Biochemist: A phenylalanine sits in a loop at the site where this nanobody meets its target, a putative glutathione S-transferase.

The target sequence is: MVSRGAERLLRAPGRSGTQAGTTTDEEGAVQIWGRGNSTNVRKVLWCAAELGLAYEHVNAGGAFGLVNEPAYRAMNPNGLVPCLKDGDLVLWESNVIVRYLARQYGQEPFAPKDAKAWAGADKWMDWASLSFGAPFRDVFWNLVRLPPEQRNMAEVARGTEQCARLMTLADAALAETPYLSGRDLGIGDIPLGCIAYGWFSMPIERPELPHLAAWYARLTERPAFQSAVMTPLT

The starting nanobody is: EVQLVESGGGLVQPGRSLTLSCAASGFDLSIYGVGWYRQAPGKQRELVAAIDGGDTGYADSVKGRFTISRDNAKNSIYLQMNSLRPEDTALYYCAAVHPDGNGPMYWGQGTQVTVSS

Predicted complex (target, then binder):
Amino acid sequence: MVSRGAERLLRAPGRSGTQAGTTTDEEGAVQIWGRGNSTNVRKVLWCAAELGLAYEHVNAGGAFGLVNEPAYRAMNPNGLVPCLKDGDLVLWESNVIVRYLARQYGQEPFAPKDAKAWAGADKWMDWASLSFGAPFRDVFWNLVRLPPEQRNMAEVARGTEQCARLMTLADAALAETPYLSGRDLGIGDIPLGCIAYGWFSMPIERPELPHLAAWYARLTERPAFQSAVMTPLT
Amino acid sequence: EVQLVESGGGLVQPGRSLTLSCAASGFDLSIYGVGWYRQAPGKQRELVAAIDGGDTGYADSVKGRFTISRDNAKNSIYLQMNSLRPEDTALYYCAAVHPDGNGPMYWGQGTQVTVSS
Repeated sequence: MVSRGAERLLRAPGRSGTQAGTTTDEEGAVQIWGRGNSTNVRKVLWCAAELGLAYEHVNAGGAFGLVNEPAYRAMNPNGLVPCLKDGDLVLWESNVIVRYLARQYGQEPFAPKDAKAWAGADKWMDWASLSFGAPFRDVFWNLVRLPPEQRNMAEVARGTEQCARLMTLADAALAETPYLSGRDLGIGDIPLGCIAYGWFSMPIERPELPHLAAWYARLTERPAFQSAVMTPLT
Repeated sequence: EVQLVESGGGLVQPGRSLTLSCAASGFDLSIYGVGWYRQAPGKQRELVAAIDGGDTGYADSVKGRFTISRDNAKNSIYLQMNSLRPEDTALYYCAAVHPDGNGPMYWGQGTQVTVSS
């Protein structure tokens, strides 16, 4: 279902009355804002889909606007996507949202209960986001967001080389386990999986990384990954 | 230079249909978010329909009656407007979102749609 984020935020939020407070009905209903072509939004949508979570996806950002409206800025003062609302909780930062969803709605093995197992998966989330941040953005921005005549191909080459070194580290870990999270898909795979979609889809020279490629192939067979992540790169 | 040019507006009777077109030059529509906005006299400009990243969205007032589409081969977007009502009377603008995500929207000059008996 396609929806307008602004109109949803501005839709008569008033309940019809105190008794009709039950007509707001979706106490604990999860709402997720963000255009589906954002890598960070992909993380949240993929996680929600893997959990089988019922949620309302509200388009926001880009051509959908909304993110500069006062009501949106009251939820996410950065004016960025994604944003999540779950009952009285409003949350931003895509990795934080993934962790929250996993803790609140997830089960083992996706969301380990053991602290050491959780930390072993969780480190990959921050590693992916912090390590790939600038070099991946440099490649993605030029090859996906800019017209050919405005591209800085030296920046692309440098970013690709930096990403290749990081992907080599991930490949080595994936020689030991089929997922970054371990034997099974888990929270640790979510951020890099979204980056990997871009990595394998963009016209770049990639080293041969057989364990990374096998891991990515496994991800592409998952319906949740197909629906949430494998949408047009734009 | 980036340019958006709308066409297809006009005077129509209530209940009839109209197709608006917007041709882009100077950029590849396939990598831009695009949308249609409208502004009635004395009112603020409002989003009518948008396409971004393969998703579409519509204002509640037009859902089920209007359809946005794009044809990347023609570098164009369209708005099919069915079951037109007098309150749809407005200047309709084509818009494209700057690829850096926080830049200005690019606008066409607008095409007038008047729904009147």

How do they fit together?

Structural biologist: The structures and binding effects here are all computational predictions, not measurements. Numbering runs sequentially along each chain, without an antibody scheme. That phenylalanine is target Phe64, and the binder's Leu47, Ala50 and Asp52 rest against it. In the binder's CDR3 loop, Val97 meets target Gly62 and Ala63, while Pro99 and Asp100 meet the target's helical Arg145 and Trp141, respectively.

Biochemist: Take Ser30Thr + Asp52Arg. Ser30, in CDR1, has no lasting contact. Asp52, in CDR2, lies against target Ala63 and Phe64, hydrogen-bonding to Asn37 and the Ala63 backbone. Is binding better, or not?

Structural biologist: It's predicted to be far worse, and the binder can't be placed reliably. A long, positive arginine probably disrupts the aspartate's hydrogen bonds, though the swaps aren't separated. The starting design stays.

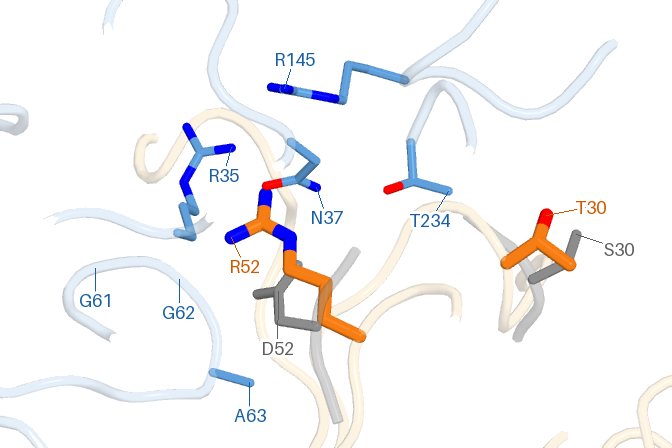
Ser30Thr + Asp52Arg laid onto the earlier pose near target Arg35, Asn37 and Ala63, with old side chains gray, new ones orange and target residues blue. Throughout, dashed lines are the polar contacts of just the one model drawn; only those that persist from model to model count as bonds in the text.

Biochemist: In CDR1, Ile31 only grazes target Val144, Arg145 and Pro147. Weaker or stronger with Ile31Tyr?

Structural biologist: Much stronger, by prediction, making this the best design so far. The pose shifts, the tyrosine settles against target Leu146, Pro147 and Pro148, and binder Val97 leaves target Gly62. A broad aromatic ring plausibly covers that nonpolar patch better than isoleucine can.

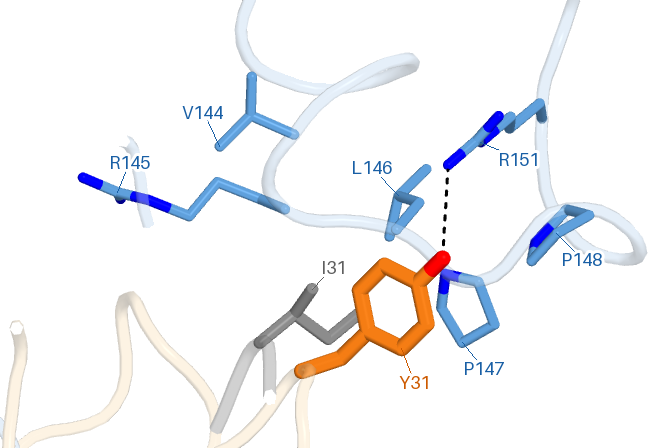
Ile31Tyr beside target Leu146, Pro147 and Pro148.

Biochemist: In CDR2, Thr56 and Gly57 both brush target Pro13 and Phe64, and the threonine also brushes Asn59. Is Thr56Leu + Gly57Met an upgrade?

Structural biologist: No, a large predicted downgrade. Leu56 makes little contact, while Met57 lies against target Leu9, Ala12 and Phe64. Despite gains elsewhere, binder Leu47 loses target Phe64, and binder Asp52 loses its bond to target Asn37. The added bulk may displace more useful contacts.

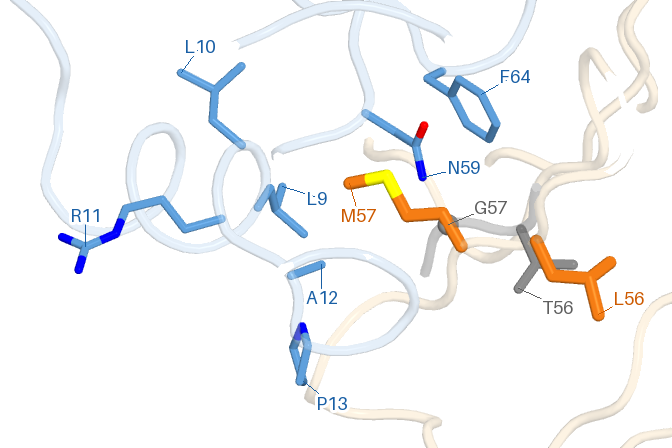
Thr56Leu + Gly57Met near target Leu9, Ala12, Asn59 and Phe64.

Biochemist: Asp52Glu + Gly103Glu changes that hydrogen-bonding aspartate and a CDR3 glycine with no stable contact. How does it compare with the best design so far?

Structural biologist: It's predicted to bind more tightly, and both swaps carry forward. Glu52 keeps the bonds to target Asn37 and Ala63, and Glu103 hydrogen-bonds to target Asn68. Binder Asn102 now bonds to the target's Gly62 backbone and rests on Val67. This wider polar network may explain the gain, but this design alone can't apportion credit.

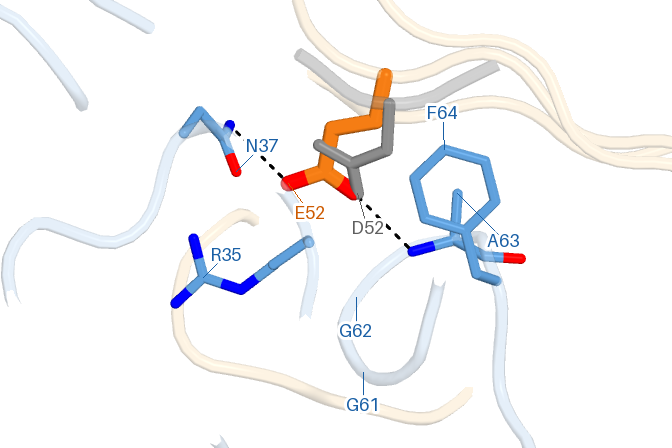
Asp52Glu with target Asn37, Ala63 and Phe64.

Biochemist: Binder Gly57 just skims target Phe64. Does Gly57Tyr make the binder less effective?

Structural biologist: Yes, less effective in the prediction. The tyrosine does lie against Phe64, so the contacts don't explain the loss. Perhaps CDR2 needs glycine's small size or backbone freedom here.

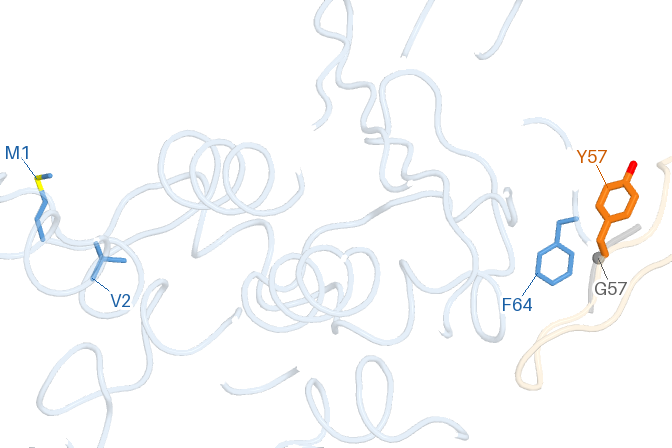
Gly57Tyr with target Met1, Val2 and Phe64.

Biochemist: Binder Glu52 bonds to target Asn37 and Ala63 and touches Phe64, while binder Thr56 bonds through its backbone to target Asn59. Is binding better after Glu52Gly + Thr56Ala?

Structural biologist: No, it's computed to be worse. Both small replacements make only glancing contact. Losing those hydrogen bonds probably outweighs the gains elsewhere, which include a salt bridge from binder Asp100 to target Arg137.

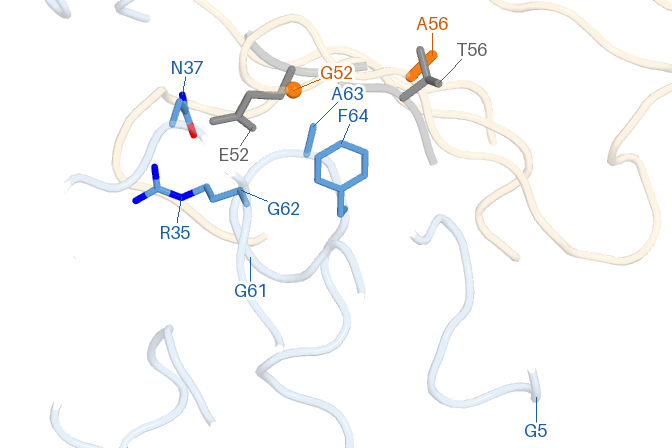
Glu52Gly + Thr56Ala near target Asn37, Ala63 and Phe64.

Biochemist: Binder Tyr31 covers target Leu146 and Pro147, and binder Asn102 holds target Gly62 and Val67. Weaker or stronger with Tyr31Thr + Asn102Ser?

Structural biologist: Far weaker, as modelled. Thr31 merely brushes target Val144 and Arg145, and Ser102 hardly reaches target Asn68. Shorter side chains seem to loosen two separate parts of the interface at once.

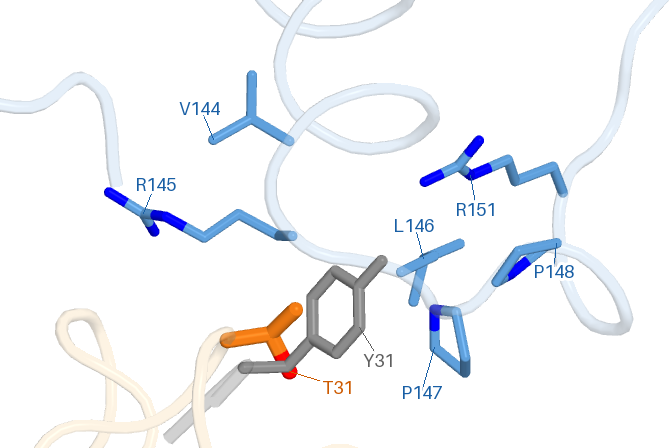
Tyr31Thr beside target Val144, Arg145, Leu146 and Pro147.

Biochemist: In CDR2, Ala50 nestles against target Ala63 and Phe64, while Tyr58 has no consistent partner. Is Ala50Arg + Tyr58Val an upgrade?

Structural biologist: No, a severe predicted downgrade, with no dependable pose to inspect. Arginine may not fit where alanine's methyl group sits, though losing the tyrosine could also matter.

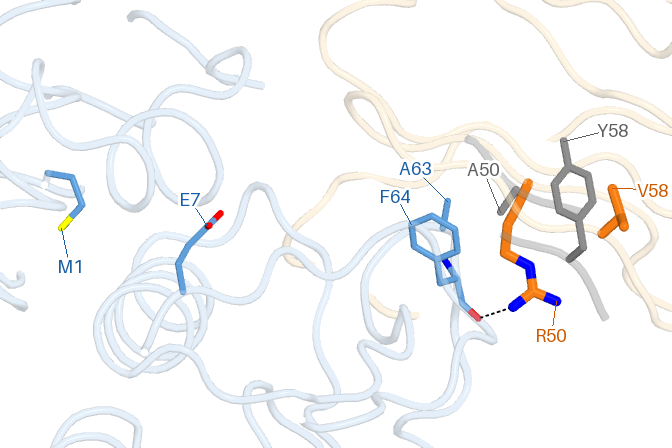
Ala50Arg + Tyr58Val near target Ala63 and Phe64.

Biochemist: Val34, in CDR1, scarcely meets target Ala63, and Asp55, in CDR2, leans on target Phe64. How does Val34Leu + Asp55Lys compare with the best design so far?

Structural biologist: It's expected to bind more weakly. Leu34 gains nothing, Lys55 only skims target Asn59 and Phe64, and binder Thr56 loses its bond to Asn59. Reversing the charge may be unwelcome at this arginine-rich site, but either swap could contribute.

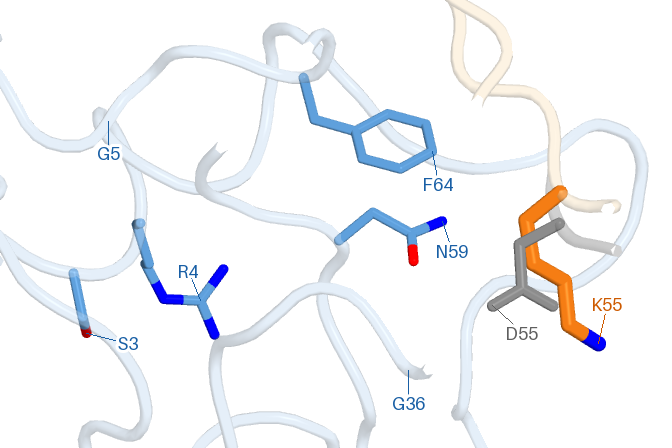
Asp55Lys with target Arg4, Asn59 and Phe64.

Biochemist: Asp55Leu changes only that aspartate beside target Phe64. Is the binder less effective?

Structural biologist: Yes, the prediction has it less effective. The pose shifts, Leu55 meets target Arg35, Gly36, Asn37 and Phe64, and binder Glu52 forms a salt bridge with Arg35. Those added contacts don't account for the decline. Leucine and lysine both remove a negative charge, which may be what this position needs.

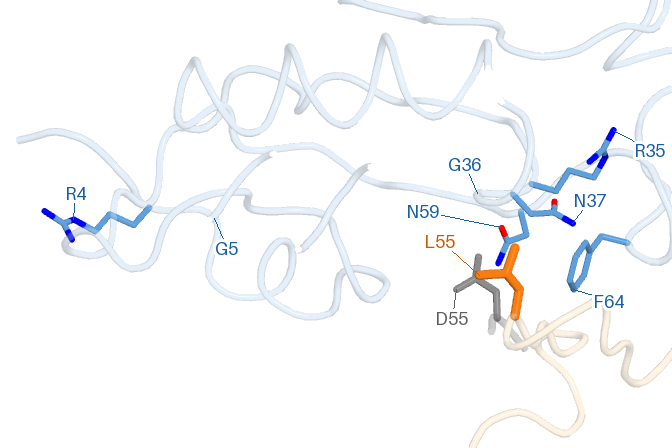
Asp55Leu among target Arg35, Gly36, Asn37 and Phe64.

Biochemist: Tyr31Arg + Asn102Ser replaces the ring on target Leu146 and Pro147 and the amide bonded to target Gly62. Better binding, or not?

Structural biologist: Not better; it's predicted to be worse. Arg31 hydrogen-bonds to the backbones of target Val144 and Leu146 and lies along Leu146, but approaches the target's positive Arg151. Ser102 bonds to target Asn68. With the same serine present, arginine costs less than threonine, perhaps because it reaches the patch despite the repulsion.

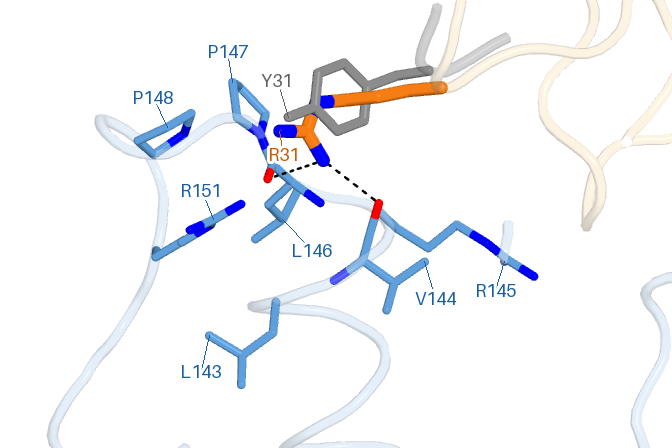
Tyr31Arg with target Val144, Leu146 and Arg151.

Biochemist: Tyr31Ile + Glu52Asp restores two starting residues, replacing that same ring and the glutamate bonded to target Asn37 and Ala63. Weaker or stronger?

Structural biologist: Much weaker, computationally. Ile31 retains only target Pro147, and Asp52 keeps target Ala63 and Phe64 but lacks the Asn37 bond. Aspartate makes that bond in the starting design, so glutamate's extra reach may simply make it easier to maintain.

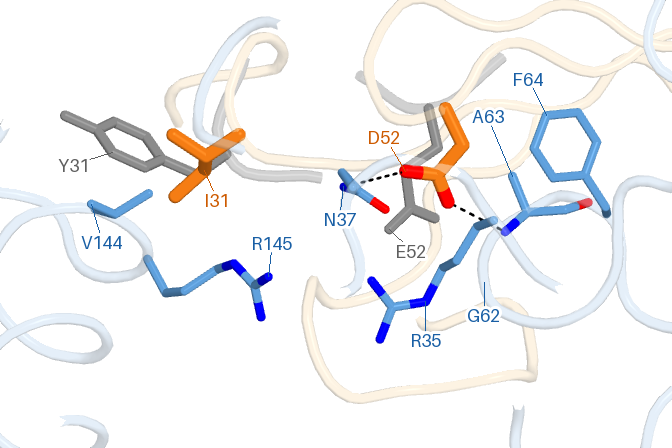
Tyr31Ile + Glu52Asp near target Asn37, Ala63, Phe64 and Arg145.

Biochemist: And Tyr31Ile alone, taking the ring off target Leu146 and Pro147? Is that an upgrade?

Structural biologist: No, a predicted downgrade. Ile31 only grazes target Arg145 and Pro147, again suggesting that the ring's breadth matters. The loss is smaller than with Glu52Asp included, which supports glutamate at binder position 52.

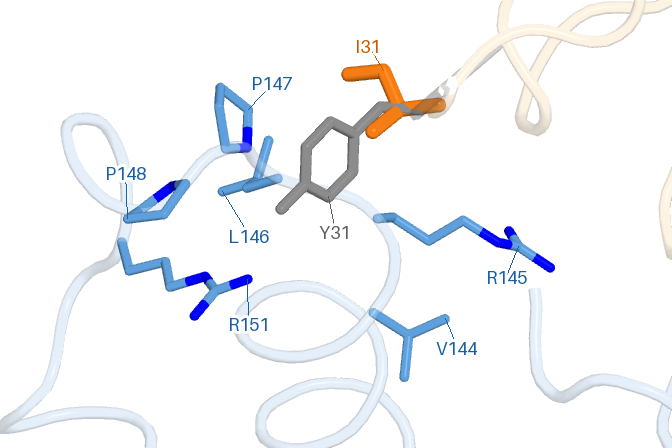
Tyr31Ile beside target Arg145, Leu146 and Pro147.

Biochemist: In CDR3, His98 rests on target Trp141, while Met105 has no persistent contact. How does His98Glu + Met105Lys bind compared with the best design so far?

Structural biologist: More tightly, by prediction, so both swaps are kept. Neither new residue touches the target steadily, so their own contacts don't explain it. Elsewhere, binder Leu47 gains target Leu10 and binder Glu52 gains target Arg35. An indirect effect on loop shape or charge is possible.

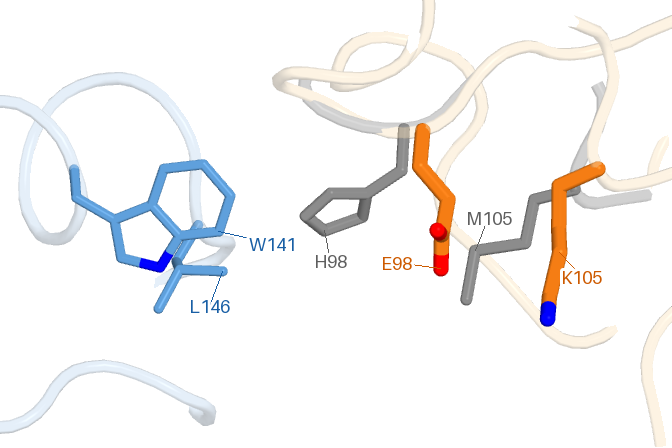
His98Glu + Met105Lys with target Trp141 and Leu146.

Biochemist: Binder Asn102 still bonds to the target's Gly62 backbone and touches Val67. Does Asn102Val make the binder less effective?

Structural biologist: Yes, less effective as modelled. Valine sits against target Val67 and Asn68, but its side chain can't hydrogen-bond, and binder Glu52 loses contact with target Arg35 and Gly62. The amide probably helps hold this target loop in register.

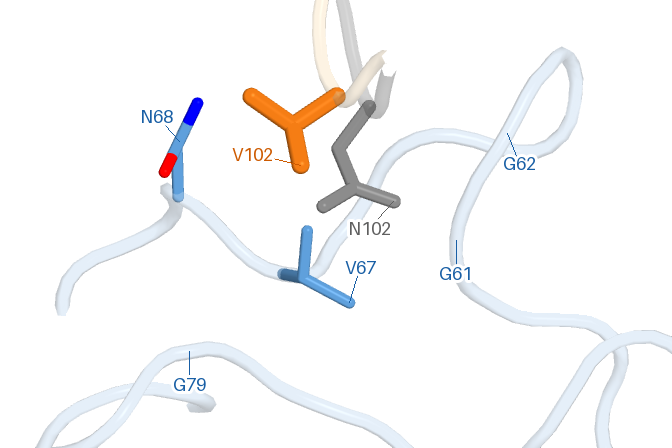
Asn102Val near target Gly62, Val67 and Asn68.

Biochemist: Binder Val34 lightly touches target Ala63, and Gly53, in CDR2, brushes target Asn37 and Thr234. Is binding better after Val34Thr + Gly53Lys?

Structural biologist: No, the prediction is worse. Thr34 stays marginal, while Lys53 reaches target Thr234 but brings positive charge near target Arg145. Binder Tyr31 trades Arg145 for target Pro148, and binder Glu52 and Val97 both leave target Gly62. Repulsion is a plausible cause, though the lysine isn't tested alone.

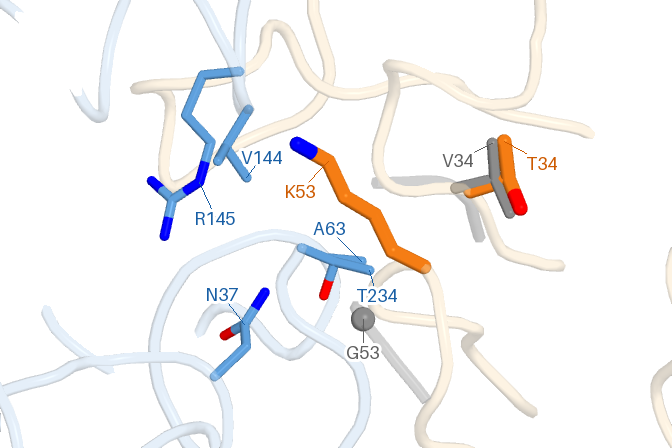
Val34Thr + Gly53Lys with target Ala63, Arg145 and Thr234.

Biochemist: In the best design so far, Tyr31 spans target Arg145, Leu146 and Pro147, and Gly57 skims target Leu10, Arg11, Asn59 and Phe64. Weaker or stronger with Tyr31Ile + Gly57Tyr?

Structural biologist: Far weaker, by prediction. Ile31 holds only target Leu146, Tyr57 meets target Phe64, and binder Leu47 loses target Leu10. Each swap is unfavorable alone, and their costs appear to accumulate despite new polar contacts from CDR3.

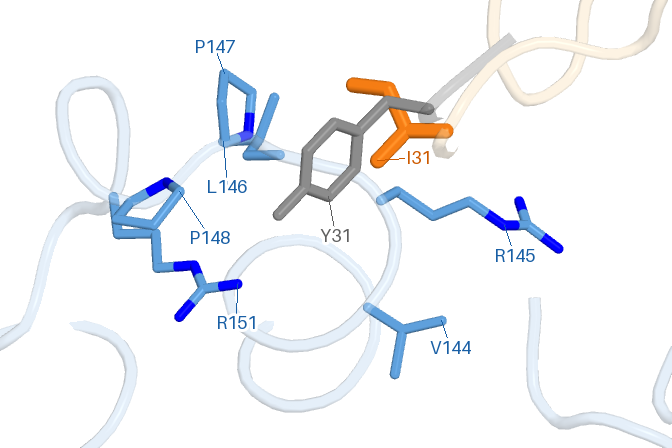
Tyr31Ile with target Arg145, Leu146, Pro147 and Pro148.

Biochemist: Which design is best overall?

Structural biologist: The one carrying Ile31Tyr + Asp52Glu + His98Glu + Gly103Glu + Met105Lys. It's predicted to bind far better than the start, with a confidently modelled interface.

Its sequence is: EVQLVESGGGLVQPGRSLTLSCAASGFDLSYYGVGWYRQAPGKQRELVAAIEGGDTGYADSVKGRFTISRDNAKNSIYLQMNSLRPEDTALYYCAAVEPDGNEPKYWGQGTQVTVSS

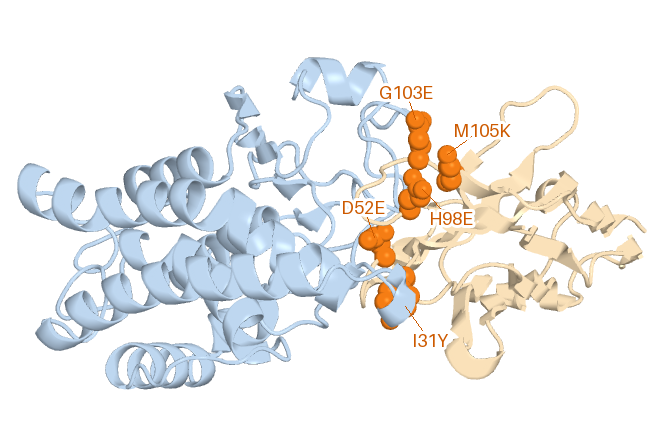
The whole final complex, with the target pale blue, the binder pale orange and side chains that differ from the start as orange spheres.

Biochemist: So what does this target want from a binder?

Structural biologist: The predictions favor an aromatic tyrosine at binder position 31, across target Arg145, Leu146 and Pro147. They favor glutamate at 52, bonding to target Asn37 and the Ala63 backbone, and asparagine at 102, bonding to the target's Gly62 backbone. Around target Phe64, the preferred binder keeps framework Leu47, a small Ala50 and an acidic Asp55, which also forms a salt bridge with target Arg15.

In CDR3, Val97 covers target Gly62 and Ala63, while Pro99 and Asp100 engage target Trp141 and Arg145, though no swap tests those binder positions. Binder Glu98, Glu103 and Lys105 are supported only as members of paired swaps.

The predictions disfavor bulk at binder position 57, losing the ring at 31, and losing the hydrogen bonds at 52 or 102. Designs with positive residues at 31, 50, 52, 53 or 55 also fare worse, although each carries a second swap. Extra contact alone doesn't reliably improve predicted binding.